Engineering an antibody Fv against a dodecin domain

The starting design is an antibody Fv that sits against a strand and a helix of a dodecin domain-containing protein from an Acidimicrobiia bacterium. All structures and outcomes described here are computed, and binding has not been measured. Residues are numbered sequentially along the target, heavy chain (HC) and light chain (LC).

Target: MNAVTKTVRLSGGSERSIEDAISTVLARAATSIEDIASFEIVRVGGEVSPSGVPSSYDVTLDITFNVRENP

Starting design: VH: EVQLVESGGGLIQPGGSLRLSCSASEFTVSDHLMTWVRQAPGKGLEWVSIIDQEGDINYADSVKGRFSISRDDSRNTLYLQMNSLRAEDTAVYYCARLYNPYNFSPHSEPKDIWGQGTMVTVSS VL: QSALTQPPSASGSPGQSVTISCTGTRSDSRAYNFISWYQQHPGKAPKLIISENDKRPSGVPARFSGSKSGNRASLTVSGLQTEDEADYYCSSYLLLENRLVFGTGTKVTVL

Predicted structure:
Amino acid sequence: MNAVTKTVRLSGGSERSIEDAISTVLARAATSIEDIASFEIVRVGGEVSPSGVPSSYDVTLDITFNVRENP
Amino acid sequence: EVQLVESGGGLIQPGGSLRLSCSASEFTVSDHLMTWVRQAPGKGLEWVSIIDQEGDINYADSVKGRFSISRDDSRNTLYLQMNSLRAEDTAVYYCARLYNPYNFSPHSEPKDIWGQGTMVTVSS
Amino acid sequence: QSALTQPPSASGSPGQSVTISCTGTRSDSRAYNFISWYQQHPGKAPKLIISENDKRPSGVPARFSGSKSGNRASLTVSGLQTEDEADYYCSSYLLLENRLVFGTGTKVTVL
């Protein structure tokens, strides 16, 4: 694949899991970005509840998408 | 308290220059989507310039080449350098921290911070 | 020349509902994906009252609601009150262009 690409850095979170946080960021990005090709995790973090378990997860992704020339 | 305070407005002749400052309290400007928005007397809101969390900058066409946005992380201050001022630049200038729907967390809620505005009058 | 068009005015009596439209001039609905609504009283800074099309920030009365379909967003003020008399602007942050757009503005008058 030799298409022109662009990358944006977006972030988001989930109370459920890291995978859900990633899926949510990508889904939100897809509402504004056409032709998303890949992502890369820049950062993963989260909050810990008073009982010592994760209560939320946050991710920062570099999202790469193809840019096409219109006819 | 979490706030933004603009300063540096005033009366200036056409062709002159002004530098607006926007000091932030209790948050770091470089972590947020920051913007300048102006409003001419009796008119609507007009976007002027923006700097995002990655430091990427953009300007409205009406000010491109004349205005420059910058921030000083050590002073936690956003700036707008305005050169070659024209009568149509007369407005109240607001500094704002915008909620960014593309950078969210499950615990955060949409919240903007706006300054009080500073008046710029360009008149001979 | 604004990419988001609103009616210049709207009015209602106390207790009635007022709906303000916000229509994007670009045909690509992805350009205006998330619409915010601002309330501005005279001499004051704008106040965010709706974000992400239909989300109401804490402290904003429940009588304010938003919706969006395609390039058309709507703000509804139900149970209109005197303090709702203000200017209202829709807005969108265009991610790929890194720029902000405001609607043309609507003056709401409470009769």

HC CDR3 supplies most of the interface. HC Tyr102 and Phe104 pair with the backbone of target Ser11, while their side chains lie between strand and helix. The LC meets the helix around target Arg28 and Thr31, and LC Leu95 and Leu96 cover the hydrophobic target residues Leu10, Ile33 and Phe65.

The first mutant combines HC Tyr102Phe and LC Arg30Lys. The tyrosine touches target Leu10 and hydrogen-bonds to Ser32, and the arginine lies along target Ala30 to Ser32. Predicted affinity increases, and this mutant becomes the parent sequence. The phenylalanine gives up the Ser32 hydrogen bond but gains contact with target Arg28, while the lysine also reaches target Glu34. Either substitution could be responsible.

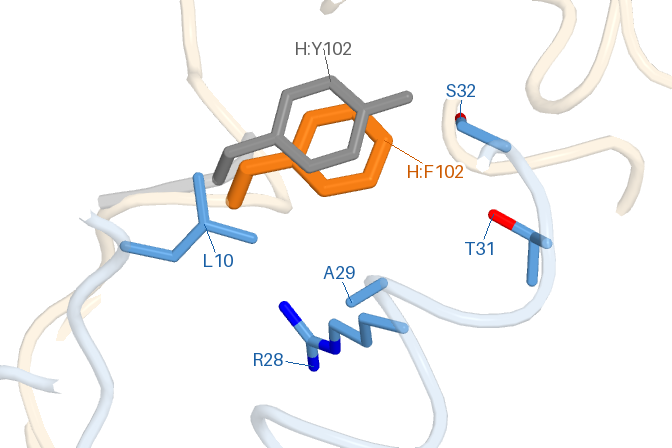
HC Tyr102Phe beside target Leu10, Arg28 and Ser32, with the old side chain gray, the new one orange and the target blue. Throughout, dashed lines are the polar contacts of just the one model drawn; some don't hold up in repeat predictions, and the text doesn't count them.

HC Phe102Gly removes the ring that rests against target Leu10, Arg28 and Ser32. The mutant is predicted to bind far worse and has no reliable modelled position on the target. Glycine probably both empties this space and loosens the loop.

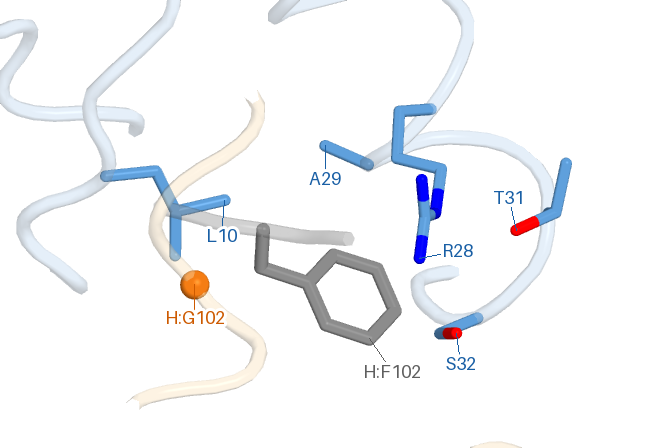
HC Phe102Gly with target Leu10, Arg28 and Ser32.

HC Gln53Asp, at a position without stable contact, accompanies the reversions HC Phe102Tyr and LC Lys30Arg, both beside target Ser32. Predicted affinity decreases. The tyrosine regains its hydrogen bond but leaves target Arg28, which suggests that packing matters more here, although the other substitutions may contribute.

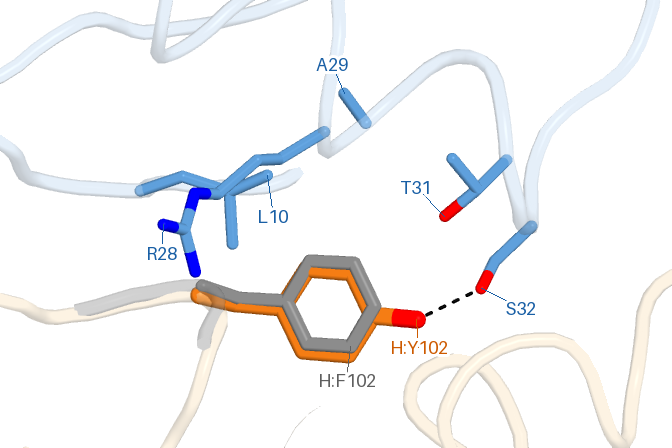
HC Phe102Tyr with target Leu10, Arg28 and Ser32.

HC Phe104His alters a ring lying between target Gly12 and Gly13 on the strand and Thr24, Val25 and Arg28 on the helix. The result is a poorer predicted binder. Histidine hydrogen-bonds to the strand through its backbone, but packs only against target Arg28. The smaller, polar ring seems to fill the space over the glycines less well.

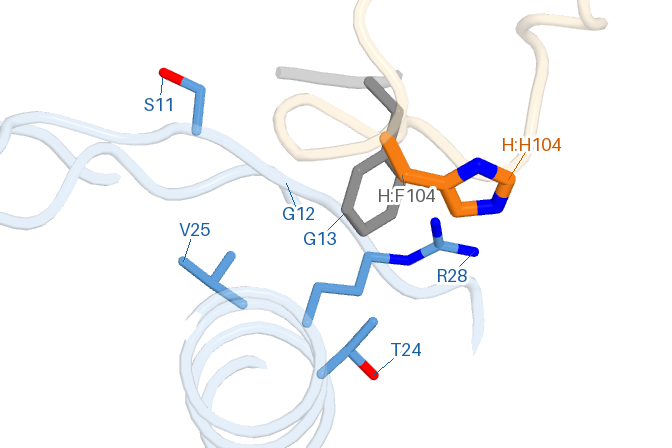
HC Phe104His with target Gly12, Gly13, Val25 and Arg28.

HC Glu54Lys reverses a charge that grazes target Arg9. This mutant is inferior by the score. The lysine only brushes target Thr7 and Arg9, and repulsion from the arginine is a plausible cause.

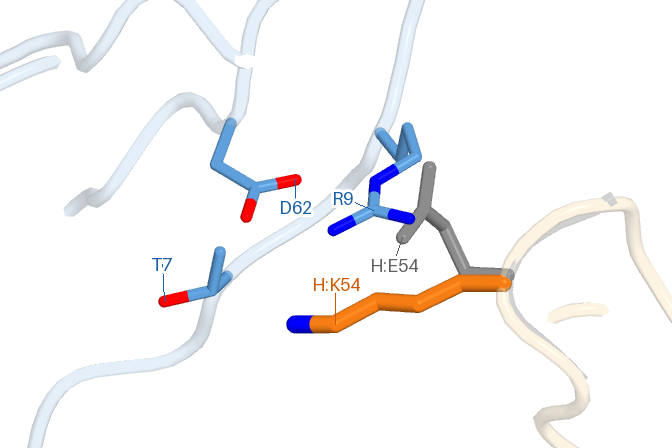
HC Glu54Lys near target Thr7, Arg9 and Asp62, with the old binder laid onto the new pose.

LC Leu95Phe enlarges a side chain that touches target Leu10. Predicted affinity decreases. The ring also reaches target Val8, but HC Phe104 loses target Val25, so the extra bulk may disturb the seating of HC CDR3.

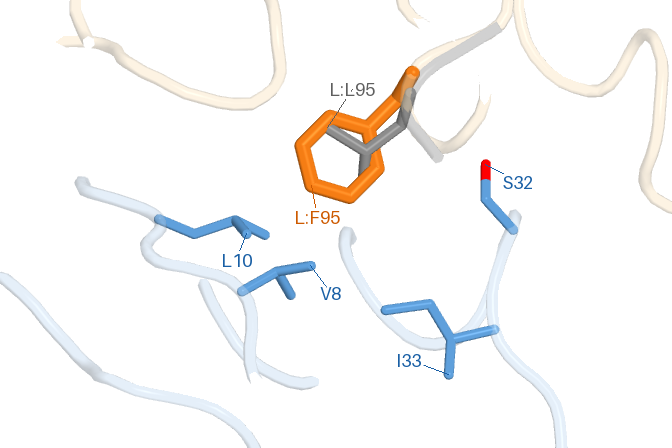
LC Leu95Phe with target Val8, Leu10 and Ile33.

HC Pro101Tyr replaces a residue whose only contact is a hydrogen bond from its backbone to target Arg28. The mutant is a far better predicted binder and becomes the parent sequence. Tyrosine keeps the bond and lies against the arginine, plausibly because an aromatic face suits the flat, positive guanidinium group. The loop also adjusts: HC Asn103 takes over contacts with target Leu10 and the Ser11 backbone from HC Phe102.

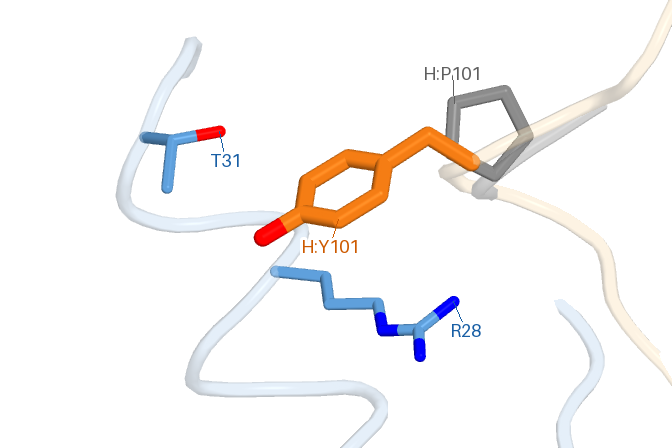
HC Pro101Tyr with target Arg28 and Thr31.

HC Glu54Lys and HC Tyr101Met together change residues touching target Arg9 and Arg28, respectively. Predicted affinity decreases sharply, although both contacts persist. The lysine was already unfavorable alone, and methionine may add to the cost by lacking an aromatic face.

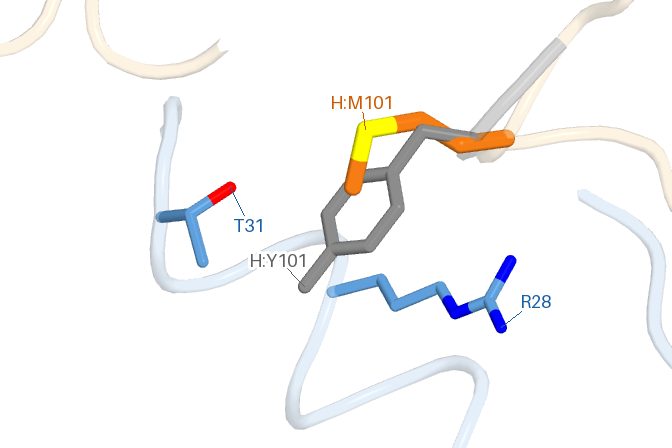
HC Tyr101Met with target Arg28 and Thr31.

HC Tyr99Thr and HC Ser105Lys replace residues that only skim target Arg28 and Gly13. The pair is predicted to bind worse. Neither new residue holds a contact, and such marginal losses do not clearly explain the result.

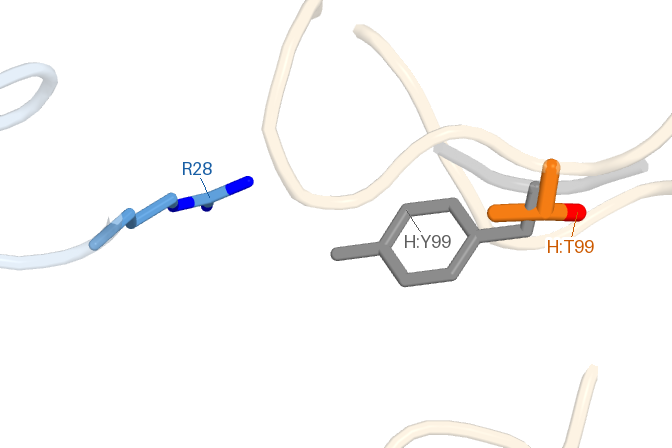
HC Tyr99Thr with target Arg28.

The next mutant carries HC Phe102Trp, HC Phe104Thr and LC Leu96Tyr. Both phenylalanines lie against the target helix, and the leucine touches target Ile33 and Phe65. It is far inferior by the score. The Fv shifts, both new HC residues pair with the backbone of target Arg9, and HC Tyr101 loses target Arg28. The new LC tyrosine bonds to the backbone of target Glu34. Redistributing bulk apparently moves the loop along the strand, though no single substitution can be blamed.

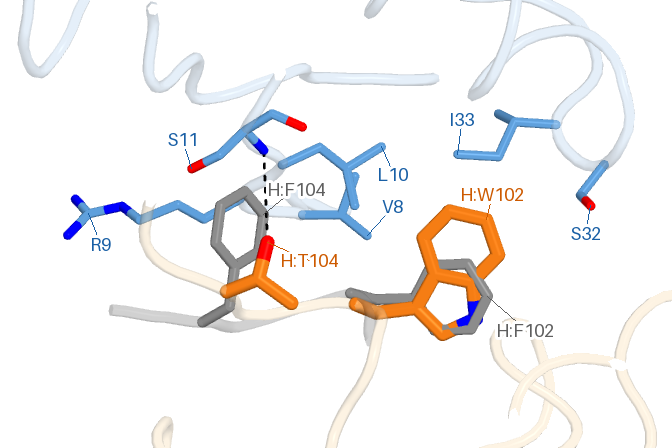
HC Phe102Trp and Phe104Thr near target Val8 to Ser11, with the old binder laid onto the new pose.

HC His32Tyr, HC Asn100Asp and LC Phe34Met all change residues that lack a stable target contact in the parent sequence. Predicted affinity increases, and all three are carried forward. Only the methionine gains a contact, with target Thr31. Its flexible chain may fit the helix better, but indirect effects of the HC substitutions are also possible.

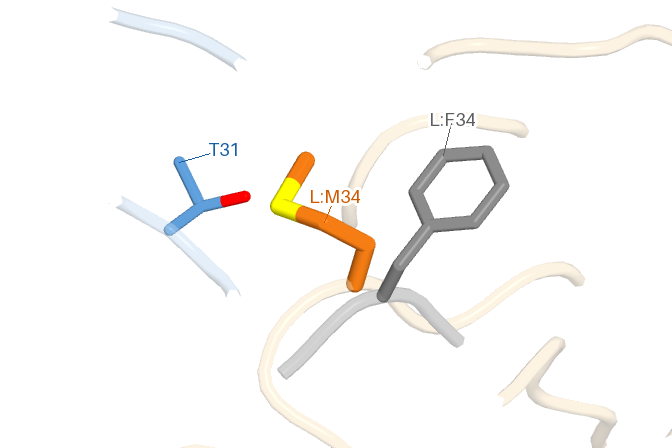
LC Phe34Met with target Thr31.

HC Glu54Asp, HC Tyr101Asp and HC Pro106Leu are tried together. On the target, the glutamate grazes Arg9, the tyrosine covers Arg28 and Thr31, and the proline meets Gly13, Ser14 and Ser56. The mutant is a far poorer predicted binder. Leucine retains the proline's contacts, HC Asp54 loses touch, and HC Asp101 keeps only its backbone hydrogen bond. Loss of the ring is a likely cause, and no salt bridge to target Arg28 forms in its place.

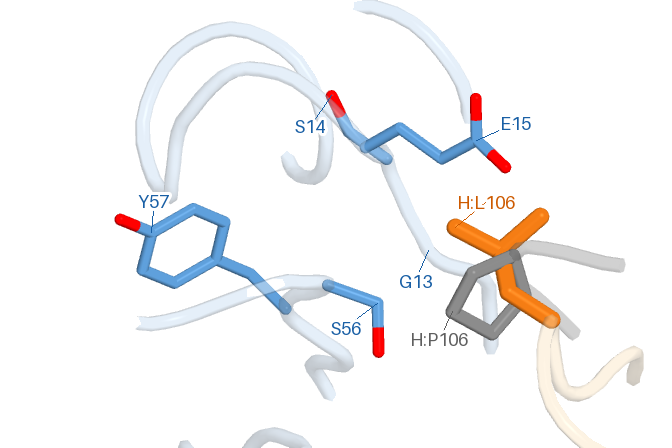
HC Pro106Leu with target Gly13, Ser14, Glu15 and Ser56.

HC Glu54Gln neutralizes the side chain at the edge of target Arg9. Predicted affinity is essentially unchanged, and the parent sequence is retained. Glutamine lies against the arginine and bonds to its backbone, perhaps making up for the lost charge attraction.

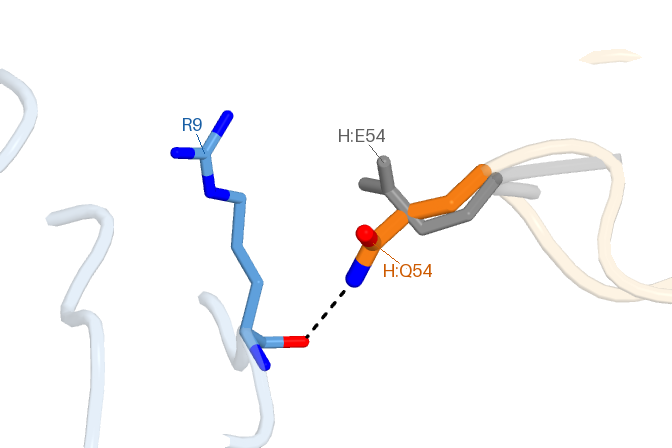
HC Glu54Gln with target Arg9.

HC Phe104Trp, HC Ser105Val and LC Asn33Thr alter the ring between strand and helix, a serine near target Gly13, and an asparagine bonded to target Thr31. Predicted affinity decreases greatly. The valine stays peripheral and the threonine adds a hydrogen bond to target Ser32, but tryptophan loses target Gly12, Val25 and the Ser11 backbone bond. It may be too large for the site, although its effect is not isolated.

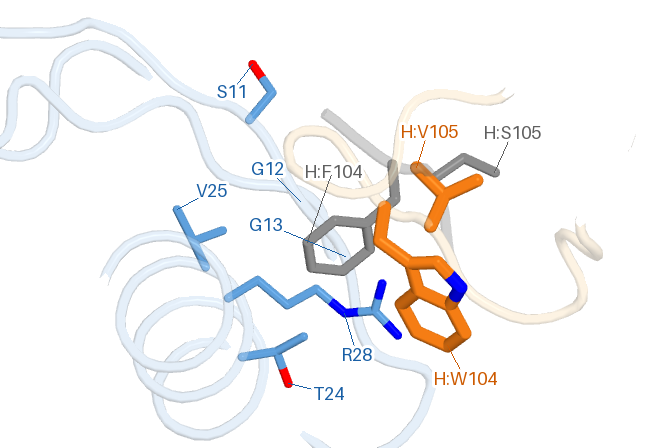
HC Phe104Trp and Ser105Val with target Ser11 to Gly13, Thr24 and Arg28.

HC Phe104Tyr adds just a hydroxyl to the ring that covers target Gly12, Gly13 and Val25. This mutant is predicted to bind far worse. The backbone bonds survive, as do contacts with target Thr24 and Arg28, but packing against the glycines and valine disappears. The site seems too tight and nonpolar to accept the hydroxyl.

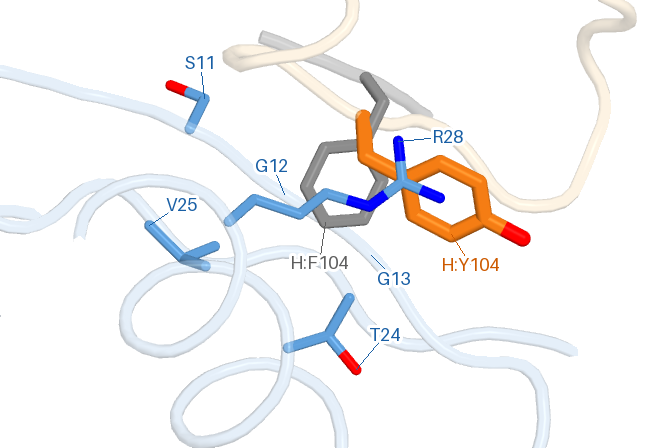
HC Phe104Tyr with target Gly12, Gly13, Val25 and Arg28.

HC Gln53Asn and HC Phe102Val shorten a residue that brushes target Arg9 and one that lies on target Arg28, Ala29 and Ser32. The mutant is far inferior by the score. The asparagine makes no lasting contact, and valine touches only target Leu10, probably being too short to reach the helix.

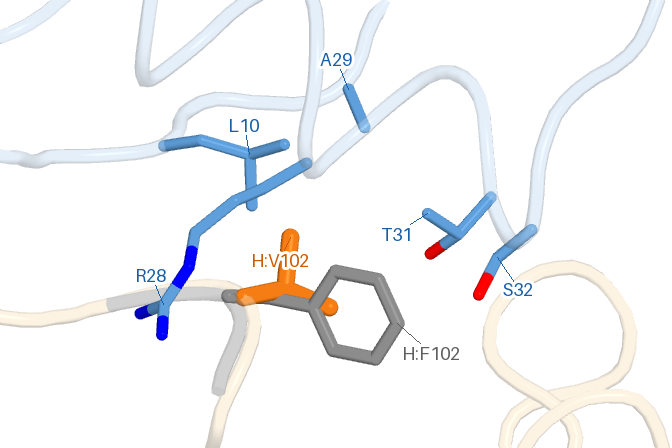
HC Phe102Val with target Leu10, Arg28, Ala29 and Ser32.

The best design overall carries HC His32Tyr, Asn100Asp, Pro101Tyr and Tyr102Phe with LC Arg30Lys and Phe34Met. It is a far better predicted binder than the starting design, and its interface is modelled with confidence.

Final design: VH: EVQLVESGGGLIQPGGSLRLSCSASEFTVSDYLMTWVRQAPGKGLEWVSIIDQEGDINYADSVKGRFSISRDDSRNTLYLQMNSLRAEDTAVYYCARLYDYFNFSPHSEPKDIWGQGTMVTVSS VL: QSALTQPPSASGSPGQSVTISCTGTRSDSKAYNMISWYQQHPGKAPKLIISENDKRPSGVPARFSGSKSGNRASLTVSGLQTEDEADYYCSSYLLLENRLVFGTGTKVTVL

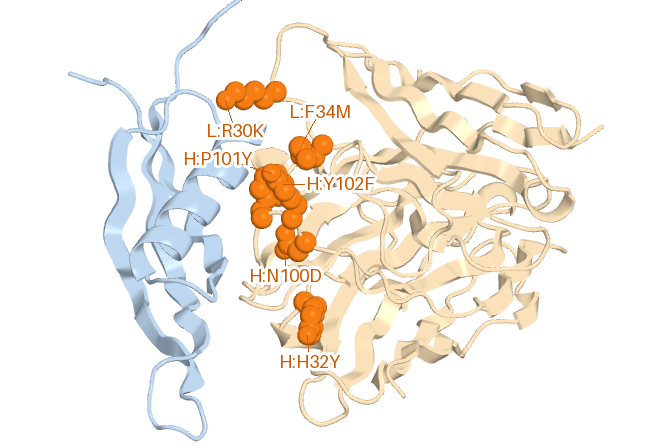
The final complex, with the target pale blue, the binder pale orange and the substituted side chains as orange spheres.

Against this target, the predictions favor an HC CDR3 that pairs its backbone with target Ser11 and Gly13 and sets aromatic rings against the helix around Arg28. The clearest preferences are tyrosine at HC 101, lying on that arginine, and phenylalanine at HC 104, spanning the target glycines and Val25. HC 102 also appears best as phenylalanine. Around this core, the favored design places LC Lys30, Asn33 and Met34 at target Thr31, keeps LC Leu95 and Leu96 on the hydrophobic patch, and accepts glutamate or glutamine at HC 54. The predictions argue against small residues at HC 102, polar or larger rings at HC 104, phenylalanine at LC 95, and a positive charge facing target Arg9.